The target is a reelin domain-containing protein from Tetraselmis sp. GSL018, possibly a single domain of it: MRVLGCGSACVVLILLLQQFQAKALPIYWGNPNRVGDGCEIPQQGYKFHKDPVLDSNASLEVFDLEGQSVTSFESGATYNLKLTFPERSRSFILSSEGELESELAYENEQADLCVSQNISRVTLNLGLKEAQLRWSAPSDDSVVSVNFRVVRATFFASPYFVSEFTISRGDNS

The starting design is a 75-residue minibinder with three helices: MNAAYEEMQASAQDIGFRLMKKTMRERGITDPAEALALYQELAAEILKQMKPLYENGEYEAILDYEDKLQLKAMQ

Predicted structure:
């Protein structure tokens, strides 16, 4: 049986729950810190997760659409990224240029803040040892280098594990 | 640990909220009171399922359970 007459107070309660959800939950897996809009590597631990440490065990491989491993990119081209972790991890990935996509991307309404800073973000809120992403390289020929920043954490009290990967544009001349 | 339990509760609330939104969309529910009741029921059930796994130290099973529900909510 529905309770009729739940008007403004119910709407306010639902909005408060939505705001609490946005601040408390999805952010913990990849939330860099209390000042973070999620567009940078966390500077310190937050709530459950400990201060960030260098992650020497994650890897990122770049493939063209034919499946060949590449070590450079061409402006405007699209690539498949393979991200590999030493253990099941939830993560987010930032690209300094171009656009990241994934079919497993966690709902990204906060990613609009990253776009305004020319940063593409994908959040993977599943415990994965391997993730596939698509990356569209920037079309701007003045961009000669792109940085991918990867932040992962495991379930209990882990630090944020942080890694960075750089790919340079191919030399056409 | 209290921090780990708080994270479980927060995770249950997030997943419950996303499942509630999915269910509202699928069933055409627009009544805020109905949405709140559904959310509270989902979040409570999810936490109820996770608590014994946590108490028994079955942390991988918690992740599997959460991942299953996250994938369901994304459909």
């Amino acid at each position: 049986m529905r309770v009729l007459g739940c008007g403004s107070a119910c709407v306010v309660l639902i909005l408060l729950l939505q705001q609490f959800q946005a601040k408390a939950l999805p952010i913990y897996w990849g939330n860099p810190n209390r000042v973070g809009d999620g567009c940078e590597i966390p500077q310190q631990g937050y709530k459950f997760h400990k201060d960030p440490v260098l992650d020497s065990n994650a890897s990122l491989e770049v493939f063209d659409l034919e499946g060949q491993s590449v070590t450079s990119f061409e402006s405007g081209a699209t690539y498949n990224l393979k991200l590999t972790f030493p253990e099941r991890s939830r993560s987010f990935i930032l690209s300094s240029e171009g656009e990241l996509e994934s079919e497993l991307a966690y709902e990204n309404e906060q990613a609009d803040l990253c776009v305004s800073q020319n940063i593409s973000r994908v959040t993977l809120n599943l415990g994965l040892k391997e993730a596939q992403l698509r990356w569209s390289a920037p079309s701007d020929d003045s961009v000669v280098s792109v940085n991918f920043r990867v932040v992962r954490a495991t379930f209990f009290a882990s630090p944020y594990f942080v890694s960075e990967f750089t790919i340079s544009r191919g030399d056409n001349s | 640990m209290n921090a780990a339990y708080e994270e479980m509760q927060a995770s249950a609330q997030d997943i419950g909220f996303r499942l509630m939104k999915k269910t509202m969309r699928e069933r055409g529910i627009t009544d805020p009171a109905e949405a709140l009741a559904l959310y509270q029921e989902l979040a409570a059930e999810i936490l109820k399922q996770m608590k014994p796994l946590y108490e028994n130290g079955e942390y991988e099973a918690i992740l599997d359970y959460e991942d299953k529900l996250q994938l369901k909510a994304m459909q």

The site consists mostly of loops. Binder helix 1 runs past target F48, Y28 and Y106, while helix 2 reaches target L13 and F156. Helix 3 lays hydrophobic side chains against target L104, L126, F155 and F156, and acidic ones against R88 and R90. All structures and binding effects described here are computed predictions, and none comes from a laboratory measurement.

The first candidate is L71A, in helix 3, where the binder's leucine rests against target L126. With this substitution, predicted affinity falls sharply, and no reliable bound arrangement emerges. Alanine is probably too short to maintain the hydrophobic contact.

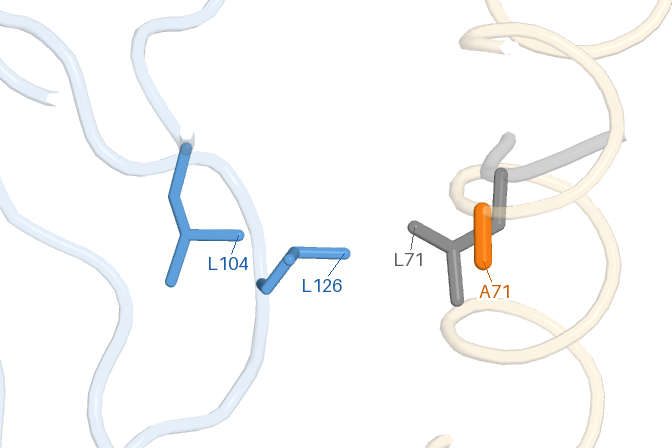
L71A beside target L104 and L126, with the old side chain gray, the new one orange and target residues blue. Here and below, any dashes link polar atoms that lie close in one sampled model; the discussion ignores those that don't recur across predictions.

Next is D67E. This helix 3 aspartate forms salt bridges with target R88 and R90, touches L126 and hydrogen-bonds to the G127 backbone. Against the running best, the computed outcome is about flat. The longer glutamate keeps only the R88 bridge, but binder E7 picks up R90 and binder Q70 meets L126, which may compensate. D67 stays.

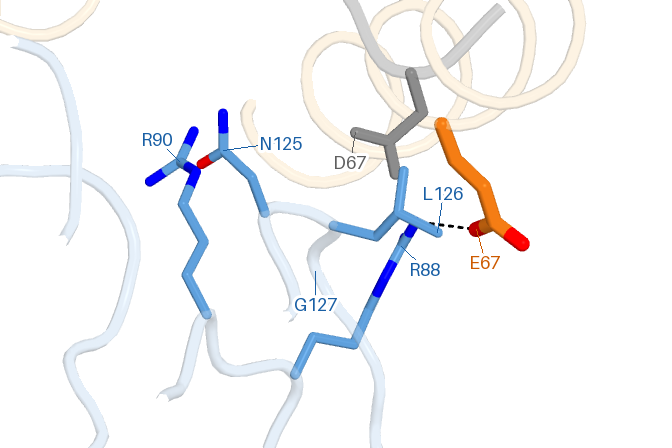
D67E with target R88, R90, N125, L126 and G127.

D14S replaces a helix 1 aspartate that touches target L25 and hydrogen-bonds to Y106. The modelled interface is plausibly as stable as before. The binder shifts and serine only grazes L25, P26 and Y106, so the aspartate's hydrogen bond seems dispensable. The running best is unchanged.

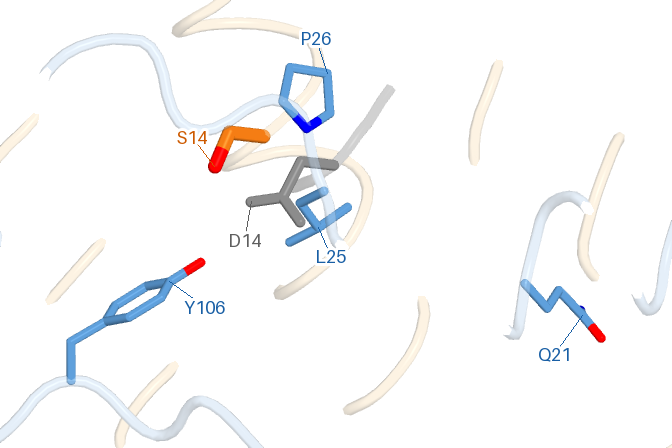
D14S with target Q21, L25, P26 and Y106.

M8I and L71G come together. Binder M8, in helix 1, brushes target F155, and L71 lies against L126. This binder is predicted to bind far more weakly than the running best, and it cannot be placed with confidence. Glycine removes the side chain and favors helices poorly; given L71A, it could explain the loss, though M8I is not tested alone.

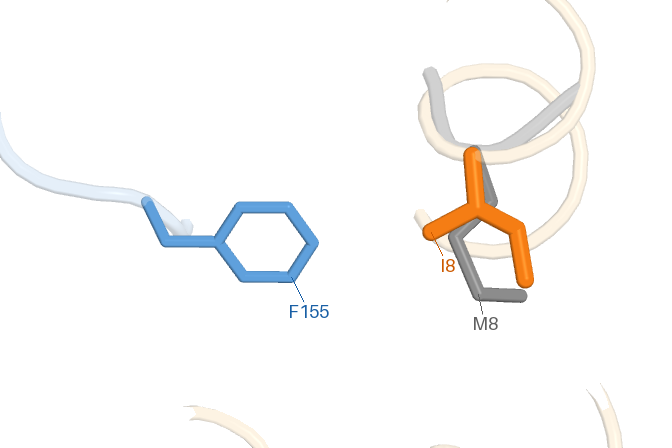
M8I near target F155, with the variant laid onto the earlier design's pose.

M50I alters a helix 2 methionine that has no lasting contact with the target. As a result, predicted affinity is gained, and this candidate becomes the running best. Isoleucine also makes no lasting contact, but the binder shifts and its Q70 forms hydrogen bonds with target N125, including its backbone. The effect is presumably indirect, perhaps through packing between the binder's helices.

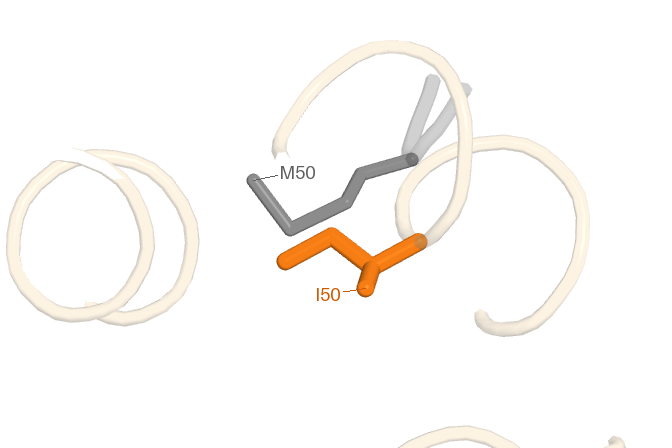
M50I, with no target residue close enough to be drawn.

The next candidate pairs L36F with L71I. Binder L36, in helix 2, now skims target V12 and L16, while L71 meets L126. Affinity will probably stay put, so neither substitution is kept. F36 settles against L13 and L16, and I71 holds L126, although binder L63 loses F155. Position 71 appears to accept another bulky aliphatic residue.

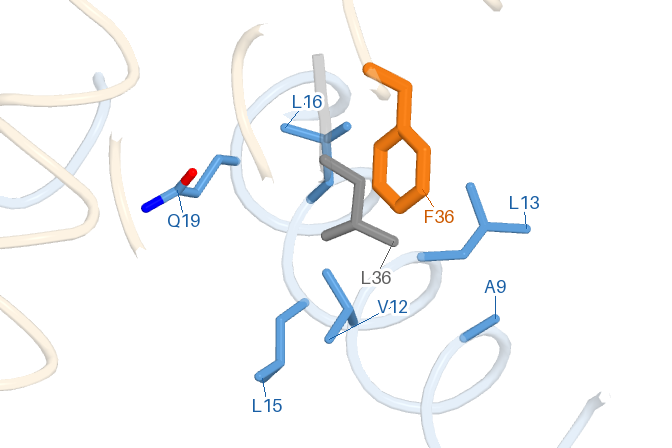
L36F with target A9, V12, L13, L15, L16 and Q19.

A10F and R18F both lie in helix 1. Binder A10 grazes target P26, while R18 leans on Y106 and hydrogen-bonds to it and to the E107 backbone. The computed outcome is again about level, and the running best stands. In a shifted pose, F10 meets K47 and F48, and F18 lies against Y106. Added aromatic packing may offset the lost hydrogen bonds.

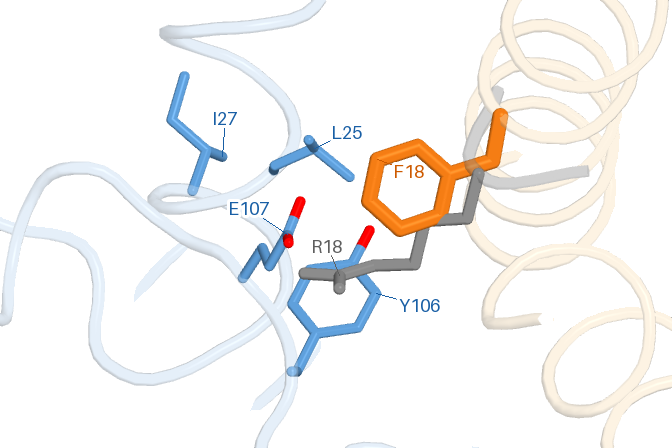
R18F with target L25, I27, Y106 and E107.

Now consider S11N with Q70E. Binder S11, in helix 1, has no persistent target contact, and Q70, in helix 3, hydrogen-bonds to target N125. The predicted interface is more stable, and both substitutions enter the running best. N11 lightly contacts Y28, R90 and F155, E70 rests on L126, and a shift brings binder I62 against F156. This comparison alone cannot divide the credit.

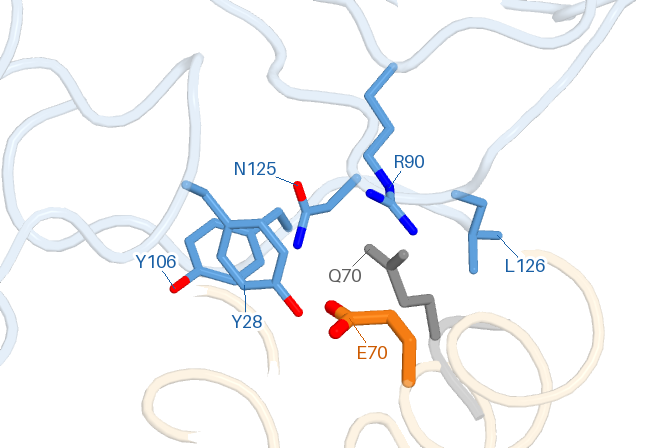
Q70E with target Y28, R90, Y106, N125 and L126.

D14I and D67M replace two aspartates. Binder D14 contacts target I27 and hydrogen-bonds to Y106; D67 bridges to R88, touches L126 and bonds to the G127 backbone. This binder is expected to bind far more weakly than the running best. I14 finds Y28, but M67 only skims its neighbors. Losing the charge beside R88 is a likely cause, although isoleucine may contribute.

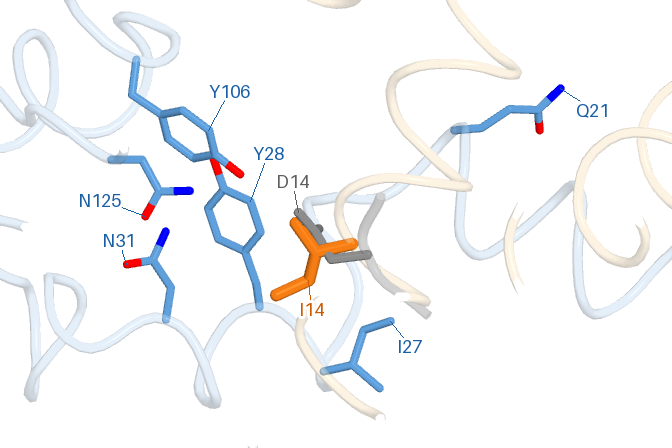
D14I with target Q21, I27, Y28, N31, Y106 and N125.

R18H comes with E70P, at binder positions that rest against target Y106 and L126 respectively. Much of the predicted affinity is lost, and the model finds no dependable placement. Proline lacks the backbone NH that a helix needs and may distort helix 3, but this pair does not isolate it.

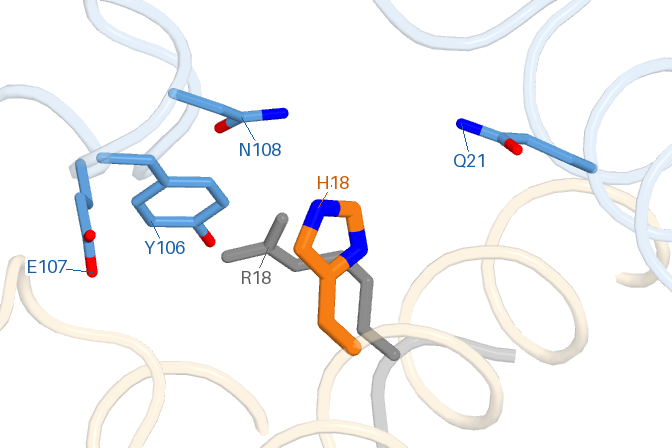
R18H with target Q21, Y106, E107 and N108.

P32M and E70L change a helix 2 proline touching target L13 and the glutamate touching L126. Predicted affinity stays about the same, and neither is carried forward. M32 reaches L13 and L17, while L70 contacts Y106, N125 and L126. A broader contact surface does not automatically give a better design.

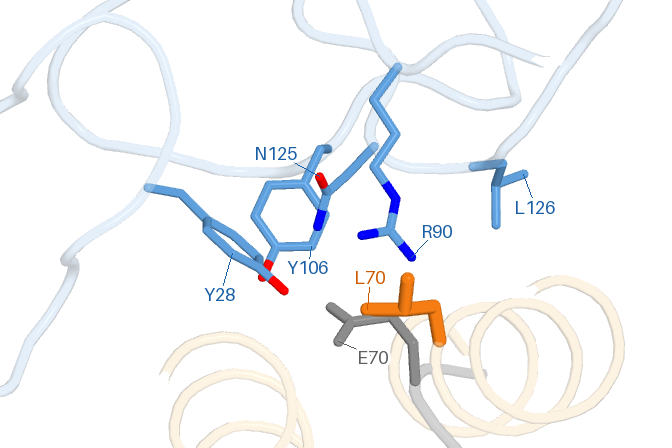
E70L with target Y28, R90, Y106, N125 and L126.

Y54L replaces a helix 2 tyrosine lying against target F156. Compared with the running best, the computed outcome is negative for binding. Leucine still touches F156, and at target F48 binder E6 gains a contact as A3 loses one. The broad aromatic ring probably fits F156 better than a smaller, branched side chain does.

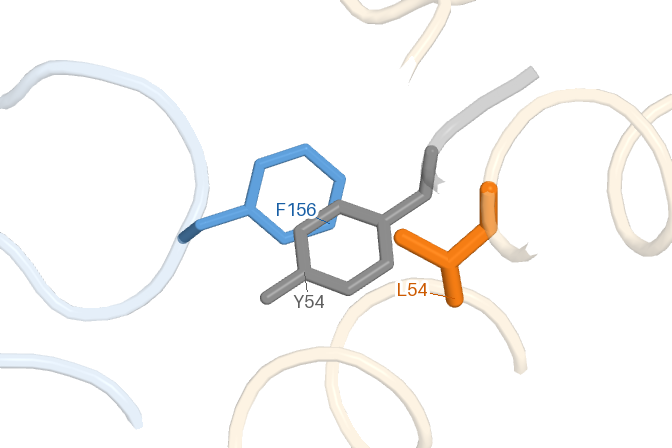
Y54L beside target F156.

L63K changes a helix 3 leucine that contacts target R88 and F155. The modelled interface is far less stable. Lysine reaches the same residues, but the binder shifts and its P32 leaves target L13. A positive charge next to an arginine and a hydrophobic ring is likely to be costly.

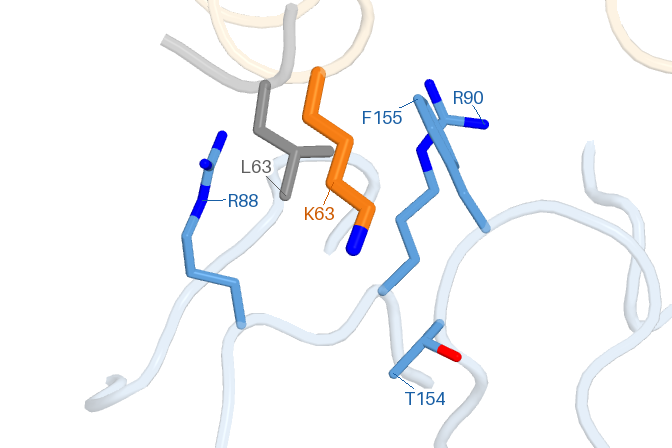
L63K with target R88, R90, T154 and F155.

R18H returns, this time with E70Q; the old residues lie against target Y106 and L126. This binder is predicted to bind about as strongly as the running best, which is retained. H18 contacts and hydrogen-bonds to Y106, and Q70 keeps L126. Since histidine is tolerated here, proline becomes the likelier cause of the loss with R18H and E70P.

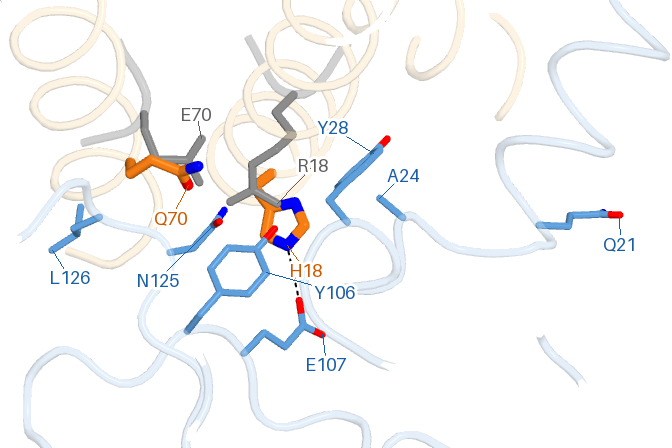
R18H and E70Q with target Q21, A24, Y28, Y106, E107, N125 and L126.

A10K replaces a binder alanine that now sits against target I27 and F48. Predicted affinity is lost as a result. Lysine hydrogen-bonds to Y46 but lies near the positive R34 and K47. The pose moves, and the hydrogen bonds from binder E7 to target A157 and from binder D14 to target Y106 disappear. Charge repulsion plausibly contributes, since the bulky but neutral phenylalanine is tolerated alongside R18F.

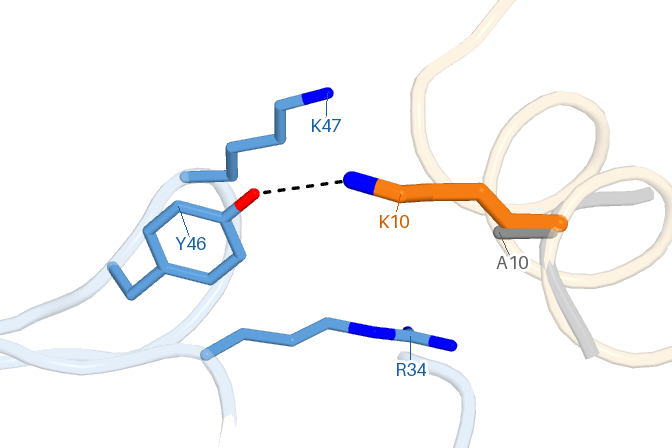
A10K with target R34, Y46 and K47, with the old binder laid onto the new pose.

E70D shortens the binder glutamate that rests on target L126. With this substitution, affinity will probably decrease. Aspartate only brushes N125 and L126, and the binder shifts. The charge is unchanged, so shorter reach or aspartate's weaker preference for helices may be responsible.

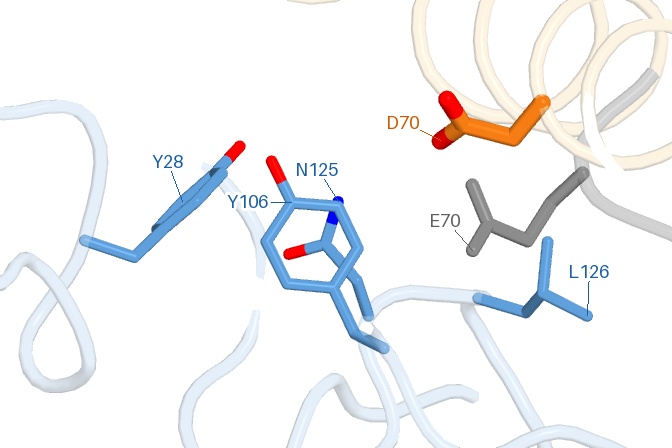
E70D with target Y28, Y106, N125 and L126.

E70Q on its own exchanges that same glutamate, beside target L126, for its amide. The computed outcome is positive for binding, giving a new running best. Glutamine touches L126 just as glutamate does, so the contacts do not explain the gain; a neutral group may be easier to bury there.

This reversion also suggests that S11N drives the earlier gain with Q70E, and that R18H carries a cost that masks the benefit of E70Q when they are paired.

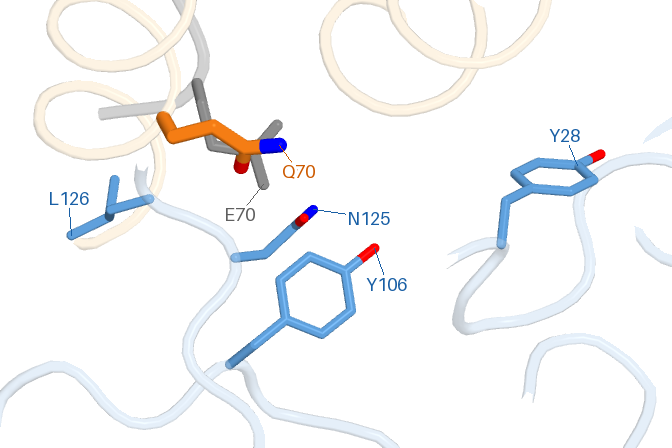
E70Q with target Y28, Y106, N125 and L126.

E6D and R18K are conservative substitutions in helix 1. Binder E6 grazes target F48, while R18 rests on Y106 and hydrogen-bonds to it and to the E107 backbone. The predicted interface is far less stable. D6 contacts F48, and K18 touches Y106 without the hydrogen bonds. Yet F18 also lacks them and is tolerated alongside A10F, so a flat group against the tyrosine may matter more. E6D may equally share the blame.

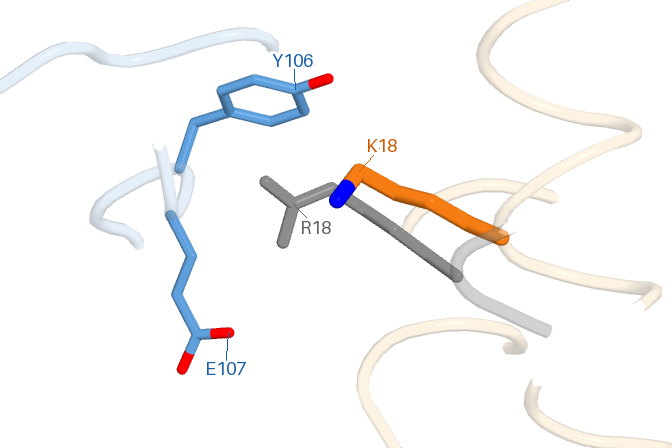
R18K with target Y106 and E107.

The best design overall is the E70Q candidate, which differs from the start only by S11N and M50I: MNAAYEEMQANAQDIGFRLMKKTMRERGITDPAEALALYQELAAEILKQIKPLYENGEYEAILDYEDKLQLKAMQ

Its interface is confidently modelled, and its predicted binding is far better than that of the starting design.

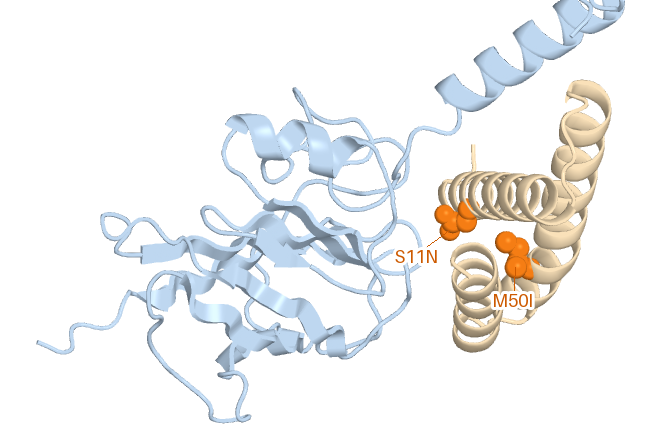
The final complex, with the target pale blue, the binder pale orange and side chains that differ from the start as orange spheres.

For this target, the predictions favor a hydrophobic face flanked by acids. Binder position 71 needs a bulky aliphatic side chain against target L126, position 63 suits leucine against F155, and position 54 prefers tyrosine to leucine against F156. Binder E60, D64, E66 and D67 complement target R88 and R90, with either acid accepted at 67.

Position 70 does best with glutamine, which is long and neutral. At position 18, arginine is favored against target Y106, and other flat side chains are tolerated in combination. Asparagine at 11 and isoleucine at 50 appear to help despite little or no direct contact.

The predictions argue against small residues at 71, lysine near the target's positive charges at binder positions 10 and 63, and aspartate or proline at 70. With less certainty, because they come in pairs, they also disfavor methionine at 67 and lysine at 18.